# Tuning a nanobody against a Lacimicrobium ferredoxin domain

The starting design is a 117-residue nanobody (VHH) with no well-defined position on its target, a 2Fe-2S ferredoxin-type domain-containing protein from Lacimicrobium. The structures here are computed, so every effect on binding is a prediction rather than a measurement.

Target sequence: MTAIRFIQPDGNAITINAESGVSLMVAAQENDLPGMAAICGGCCSCGTCHVQLPPESAEKVPAPYVGEQQILAQLPTATSGSRLACQVVVTDALENISVQLLEP

Starting design: DVQLVESGGGVVQPGGSLRLSCVASGYDFSYLSMGWYRQAPGKEREKVAHITIYGHASYADSAKGRFTISRDESKNTVYLQMNSLRPEDTAAYYCRALPWEDIADYWGQGTLVTVSS

Predicted structure:
Amino acid sequence: MTAIRFIQPDGNAITINAESGVSLMVAAQENDLPGMAAICGGCCSCGTCHVQLPPESAEKVPAPYVGEQQILAQLPTATSGSRLACQVVVTDALENISVQLLEP
Amino acid sequence: DVQLVESGGGVVQPGGSLRLSCVASGYDFSYLSMGWYRQAPGKEREKVAHITIYGHASYADSAKGRFTISRDESKNTVYLQMNSLRPEDTAAYYCRALPWEDIADYWGQGTLVTVSS
Repeated sequence: MTAIRFIQPDGNAITINAESGVSLMVAAQENDLPGMAAICGGCCSCGTCHVQLPPESAEKVPAPYVGEQQILAQLPTATSGSRLACQVVVTDALENISVQLLEP
Repeated sequence: DVQLVESGGGVVQPGGSLRLSCVASGYDFSYLSMGWYRQAPGKEREKVAHITIYGHASYADSAKGRFTISRDESKNTVYLQMNSLRPEDTAAYYCRALPWEDIADYWGQGTLVTVSS
């Protein structure tokens, strides 16, 4: 189990214990987080699972695949820390990180 | 330990403006997500604004169009510019810091804003 804090767009923060091997999106949905529930289902076709990761975490996760990069490039709020939550797999390396959800 | 010191509160007339400041120390400011909350007497603390470490700002419906959150990395400071103030904005305003590699929350002691004629 890996403790991950999800920060809502308005600053509300909820810490969950996520199972290694699931995506950040699945972990959020399993814990009924209000900013992630029932959004894209992990199809990597929408920007509604757009999150911002800490700079150091970028070295701890695989680089975005081409499909993810294309969706991120279309989001006006995307930054160097932006990922789609469905494409980020939870590992022990992500213990105690915060993940910032963005408004759709 | 993150330490937060708010300032800039005071008494203003309706329609006036105030700028709140919150100076953060004890942590790398570039890794702090920052927010402003307020609590009126007898009410629950409510969210006003939030700004990510990448500078993306969001606002409660009551603040949209009137308040602006910003951050100054060189001064380790987050600001709340409050314009078109109304009596219902009267509250204690609190700065909140959320470190990205720590699940703890940090709060300032608050600064009082009173809007009355």

Residues are numbered sequentially along each chain, without an antibody numbering scheme. Each variant is made from the best design so far and compared with it.

## Side chains in CDR3 and CDR2

D102T replaces an acidic CDR3 residue, which has no assignable partner on the target, with a neutral, branched one. Of the two, the starting design is predicted to be the better binder. The variant's placement is also uncertain, so contacts cannot explain the difference.

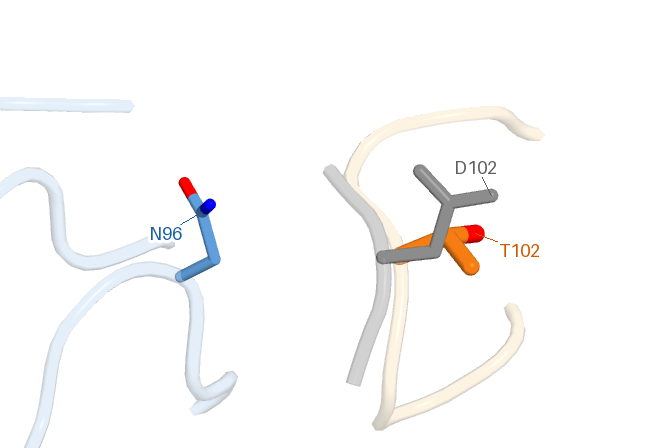
The D102T site near target N96, with the old side chain in gray, the new one in orange and target residues in blue. Dashes in these pictures mark polar contacts in a single prediction; a bond that most other predictions lack is treated as absent in the text.

P99L trades a CDR3 proline, its contacts likewise unknown, for leucine. The modelled interaction is weakened, and the variant has no reliable pose. Proline restricts the backbone, so removing it may cost the loop a useful shape.

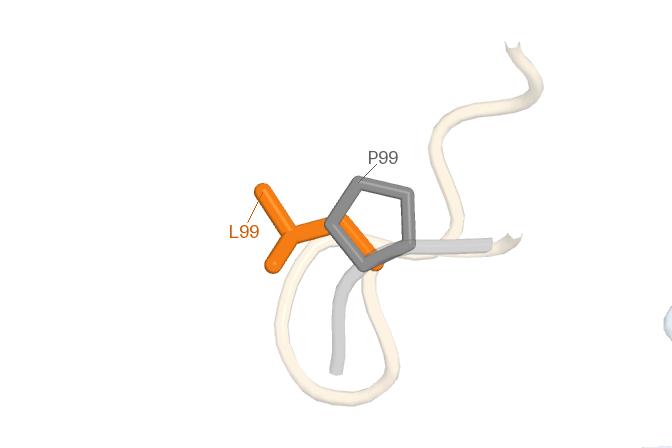
P99L, with the old binder laid onto the new pose and no target residue close enough to draw.

A104W puts a large aromatic group on a CDR3 alanine with no established partner. The result is predicted to be a looser binder than the starting design. The complex remains unresolved, leaving the cause open.

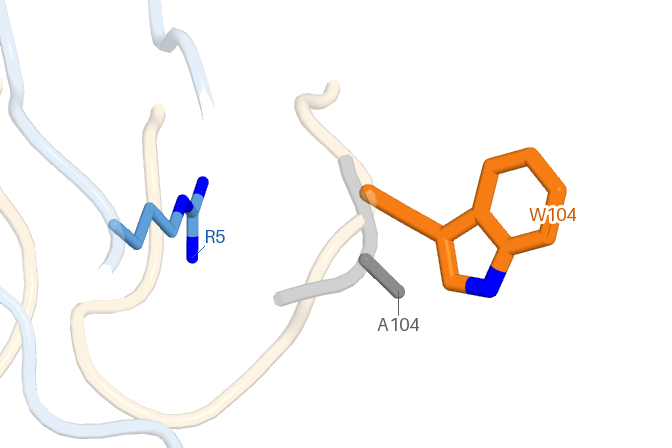
The A104W site with target R5.

I103L moves the branch point of a hydrophobic CDR3 side chain whose contacts are undefined. The binder's predicted hold is about unchanged. It still has no settled orientation, and this conservative mutation is not kept.

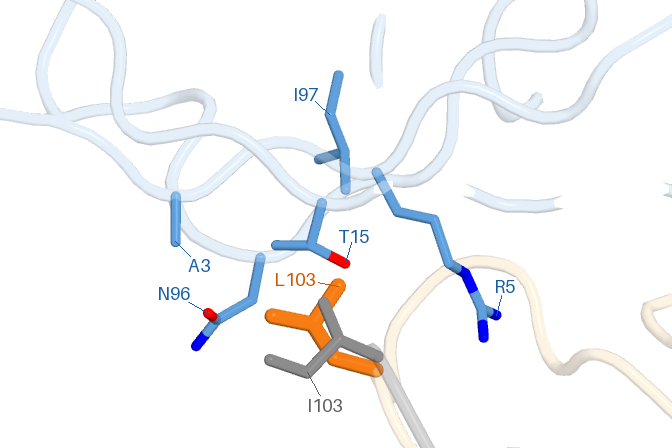
I103L among target A3, R5, T15, N96 and I97.

In CDR2, S58H replaces a small hydroxyl side chain, again without known contacts, with an imidazole. The computed call is that binding is roughly flat. No dependable pose emerges, and the serine stays.

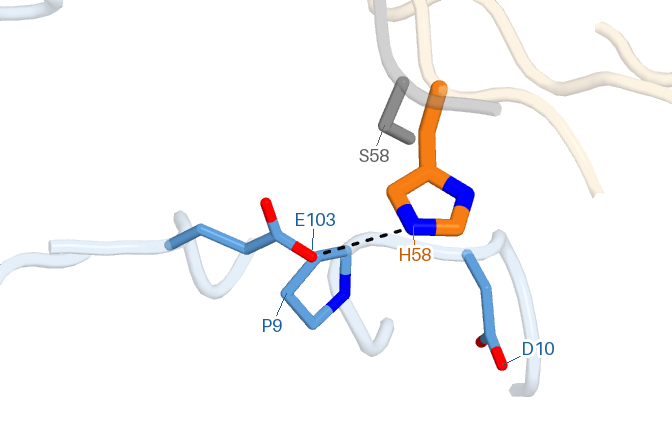
The S58H site with target P9, D10 and E103.

Y54I removes the ring and hydroxyl of a CDR2 tyrosine that cannot be placed against the target. Swapping it in is expected to leave a weaker binder. With the variant's position just as uncertain, there is no telling which feature of tyrosine matters.

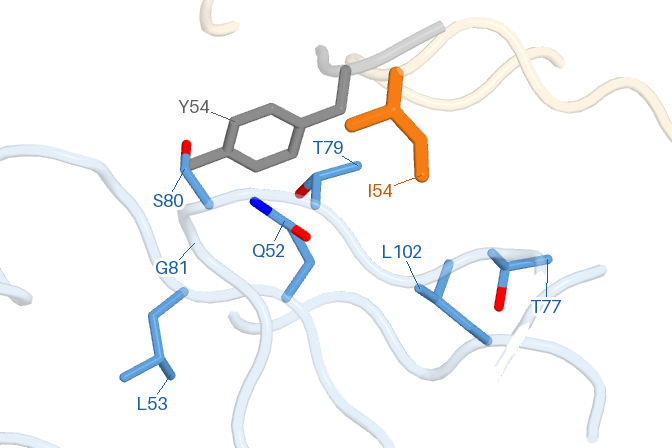
Y54I with target residues including Q52, L53, T79 and S80.

Back in CDR3, L98P exchanges a leucine of undetermined contacts for proline. Between this variant and the starting design, the prediction favors the starting design. There is no trustworthy pose to inspect, but proline both shortens the hydrophobic reach and removes a backbone NH, and either could hurt.

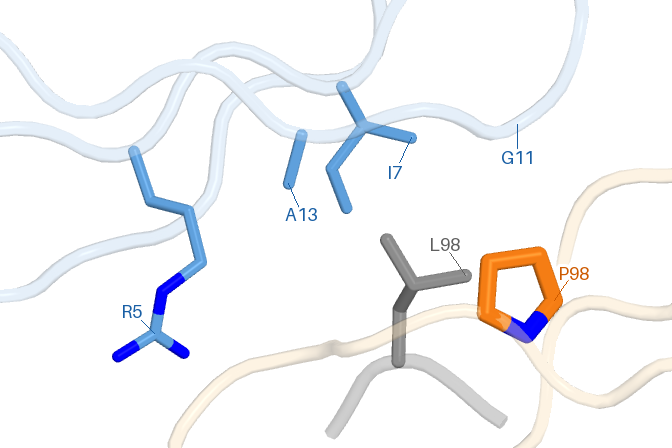
The L98P site with target R5, I7, G11 and A13.

W100L replaces a CDR3 tryptophan, also without defined partners, with a smaller aliphatic residue. The predicted interaction is greatly strengthened, and this becomes the best design so far.

The nanobody now takes up a clear position. Its L100 rests against target Q52, P54 and S98, and forms a backbone-to-backbone hydrogen bond with that serine. Target Q52 and S98 lie in strands, and leucine probably fits their surface while letting the surrounding loops seat themselves, which the bulkier indole may hinder.

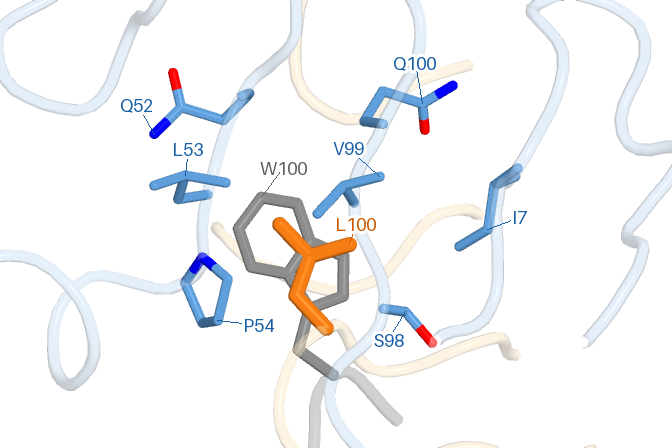
W100L with target residues including Q52, P54, S98 and Q100.

## The strand surface around target R5, I7 and Q52

L98V shortens the binder leucine that, in this pose, lies against target R5 and I7. The resulting binder is predicted to be far looser than the best design so far, and its placement becomes uncertain again. Valine is still hydrophobic, but it branches next to the backbone and may not reach the target's isoleucine or the aliphatic stem of its arginine. A need for reach would fit the proline result too.

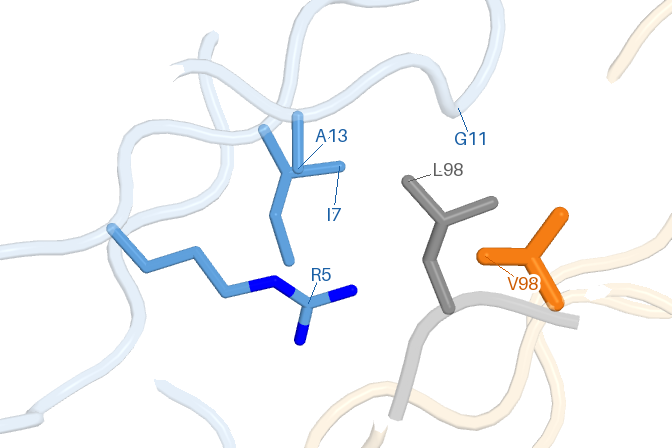
The L98V site with target R5, I7, G11 and A13.

I53P changes a CDR2 isoleucine that sits against target Q52 and Q100. The binder's modelled hold is stronger, and I53P is carried forward with W100L.

Proline touches the same glutamines. The new contacts appear in CDR1, where binder Y31 now meets target P54 and hydrogen-bonds to target S80. A plausible reading is that the compact, rigid proline lets the neighboring loop settle closer, so it pays to look beyond the mutated residue.

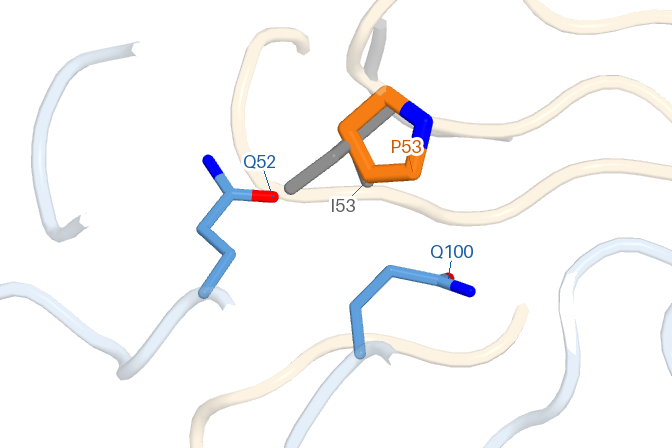
I53P beside target Q52 and Q100.

P99E introduces an acid at a CDR3 proline whose backbone hydrogen-bonds to target R5. Here the call is that predicted binding is sharply down, and the defined pose is lost. Glutamate near arginine might seem attractive, but the existing bond depends on where the main chain points. Since leucine also fares worse here, the likeliest explanation is that proline holds CDR3 in shape.

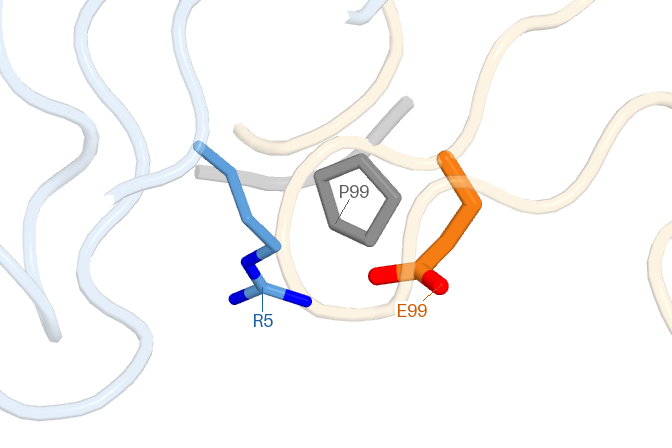
The P99E site with target R5.

D105F replaces the CDR3 aspartate that forms a salt bridge with target R5. The swap is predicted to leave a much weaker binder, which can no longer be placed reliably. An aromatic ring can stack against arginine, but it supplies neither the negative charge nor the hydrogen-bonding oxygens of a carboxylate. The salt bridge therefore looks like an important anchor.

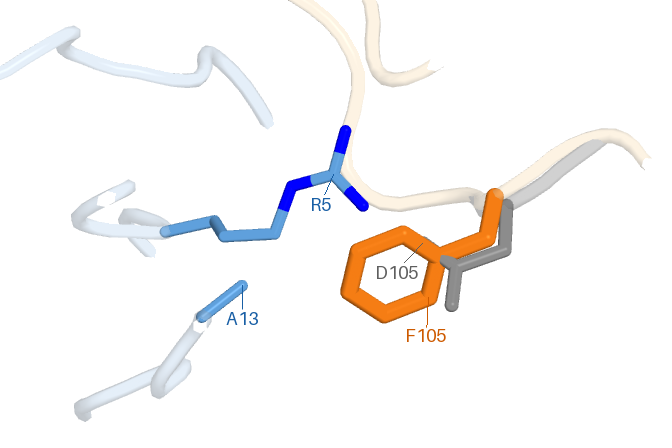
D105F near target R5 and A13, with the variant laid onto the earlier design's pose.

L98E puts a carboxylate where the binder's leucine contacts target R5 and I7. Of the two, the best design so far is by a wide margin the better predicted binder. The variant finds no clear orientation. Any attraction to the arginine is probably outweighed by lost nonpolar packing and the cost of burying charge beside isoleucine. Together with proline and valine, this suggests that the site needs both leucine's length and its hydrophobicity.

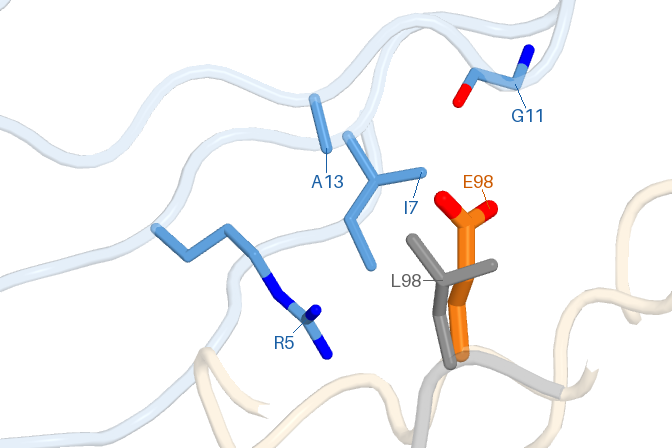
L98E near target R5, I7, G11 and A13, with the variant laid onto the earlier design's pose.

## The patch around target P54 and E56

E101N neutralizes a CDR3 glutamate that lies close to another acid, target E56. The computed interaction is strengthened, and E101N joins I53P/W100L in the best design so far.

Binder N101 only grazes target P54, E56, N96 and I97. The gain thus probably comes from relieving repulsion between like charges. A replacement can help while making very little contact of its own.

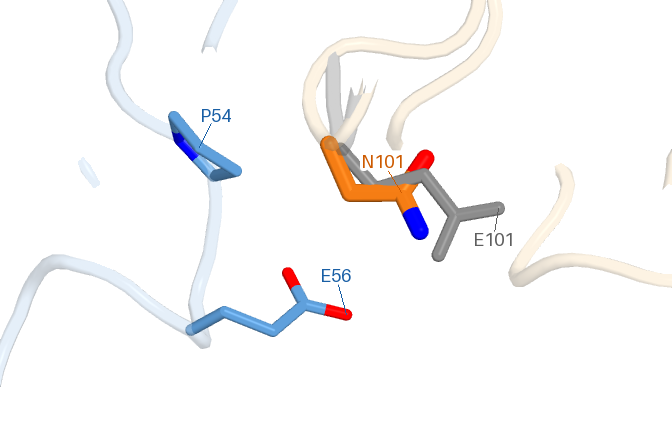
The E101N site with target P54 and E56.

L100W returns tryptophan to a position where the binder's leucine now touches target Q52, P54, S98 and Q100, with a main-chain hydrogen bond to the serine. The result is predicted to be a far looser binder, so leucine stays.

Tryptophan keeps those interactions and also reaches target I7 and L53, but the pose shifts. Binder K47 gains packing against target D10, while binder T52 and Y54 gain hydrogen bonds to target Q52 and the target L53 backbone, respectively. Meanwhile, binder Y27 loses its hydrogen bond and packing with target E56, and binder Y31 comes away from target Q52. The large ring seems to force a poorer seating at the expense of CDR1, which the added contacts do not make up for.

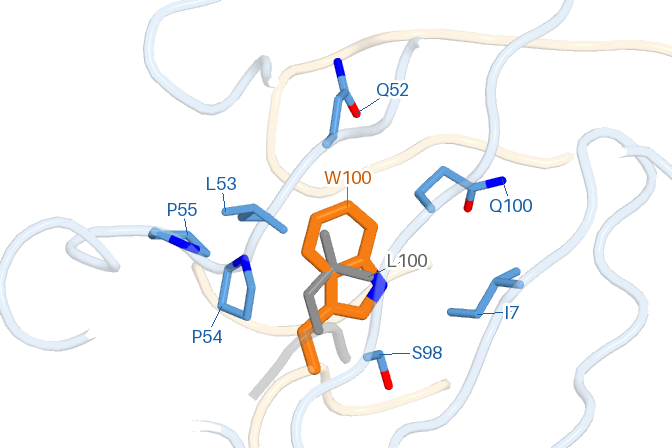
L100W with target residues including I7, Q52, L53, P54 and S98.

Y31H alters the CDR1 tyrosine that lies across target Q52, P54 and P55 and hydrogen-bonds to target S80. The binder's predicted hold is weaker, and the mutation is dropped. Histidine retains only the contact with target P55. Aromatic faces pack well against proline rings, and the smaller imidazole apparently cannot cover this patch or reach as far as the tyrosine hydroxyl.

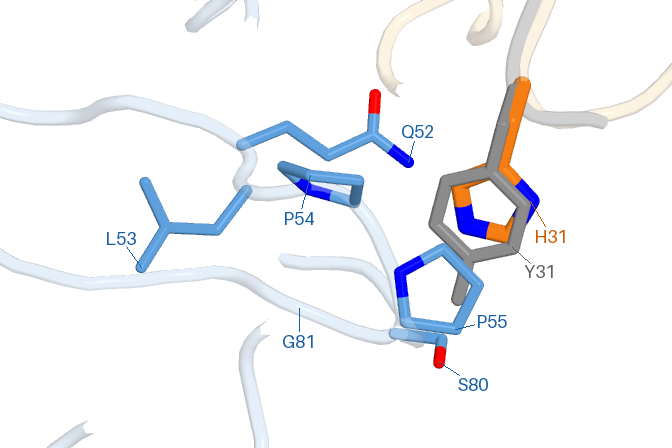
Y31H with target residues including Q52, P54, P55 and S80.

## CDR3 beside target R5

A104R places a long, positive side chain on the binder alanine whose backbone hydrogen-bonds to target R5. The call is that predicted binding is essentially flat, and alanine is retained. Arginine makes the same backbone bond, and its side chain probably points away, avoiding the like charge. Tryptophan was unfavorable here in the starting design, so this tolerance may depend on side-chain flexibility or on the rest of the sequence.

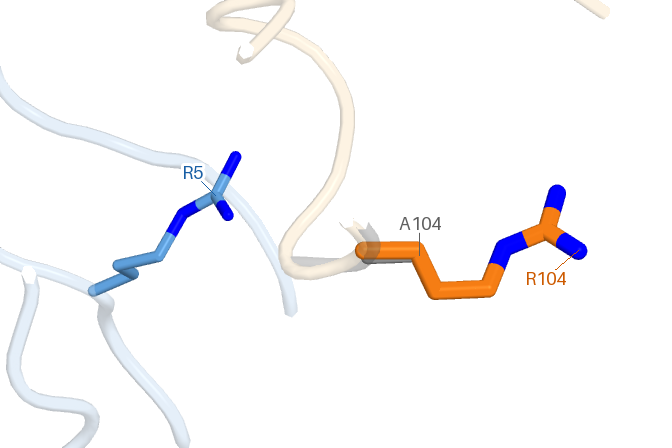
The A104R site with target R5.

## The whole interface

The best design overall is I53P/W100L/E101N. It is predicted to bind far better than the starting design, with a confidently modelled interface.

Final design: DVQLVESGGGVVQPGGSLRLSCVASGYDFSYLSMGWYRQAPGKEREKVAHITPYGHASYADSAKGRFTISRDESKNTVYLQMNSLRPEDTAAYYCRALPLNDIADYWGQGTLVTVSS

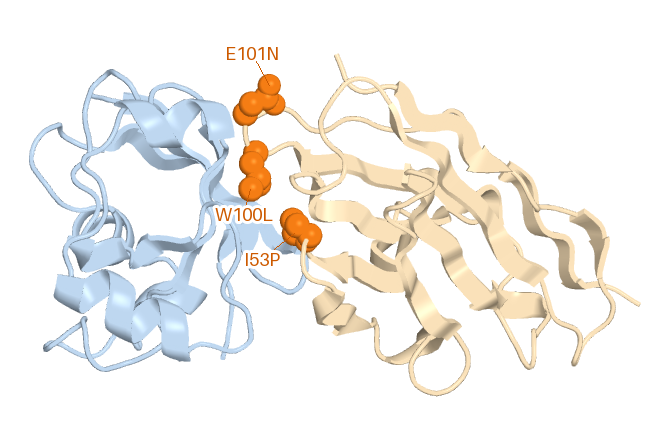
The final complex, with the target in pale blue, the binder in pale orange and the I53P/W100L/E101N side chains as orange spheres.

The predictions favor a CDR3 shaped around target R5. Binder P99, D102, I103 and A104 hydrogen-bond to that arginine through their backbones, D105 supplies the opposite charge, and L98 lies against both it and target I7. The preferred binder side chains are a leucine-sized hydrophobe at 98, proline at 99 and a carboxylate at 105. Adding an acid at 98 or 99 is strongly disfavored despite the nearby positive charge.

Around target Q52, P54 and S98, the models prefer a medium aliphatic residue at binder position 100, with its backbone paired to the target serine. They also favor a neutral residue at binder position 101, proline at 53 and tyrosine at 31. Further modelled contacts, untested by mutation, join binder Y27 to target E56, binder S33 to target I7 and Q100, and binder K47, H50, T52, H56 and R96 to the target's P9 to G11 stretch.

For predicted affinity, the things to avoid in the binder are tryptophan's bulk at 100, a negative charge facing target E56, shorter side chains at 31 or 98, and losing either the proline at 99 or the salt bridge from 105.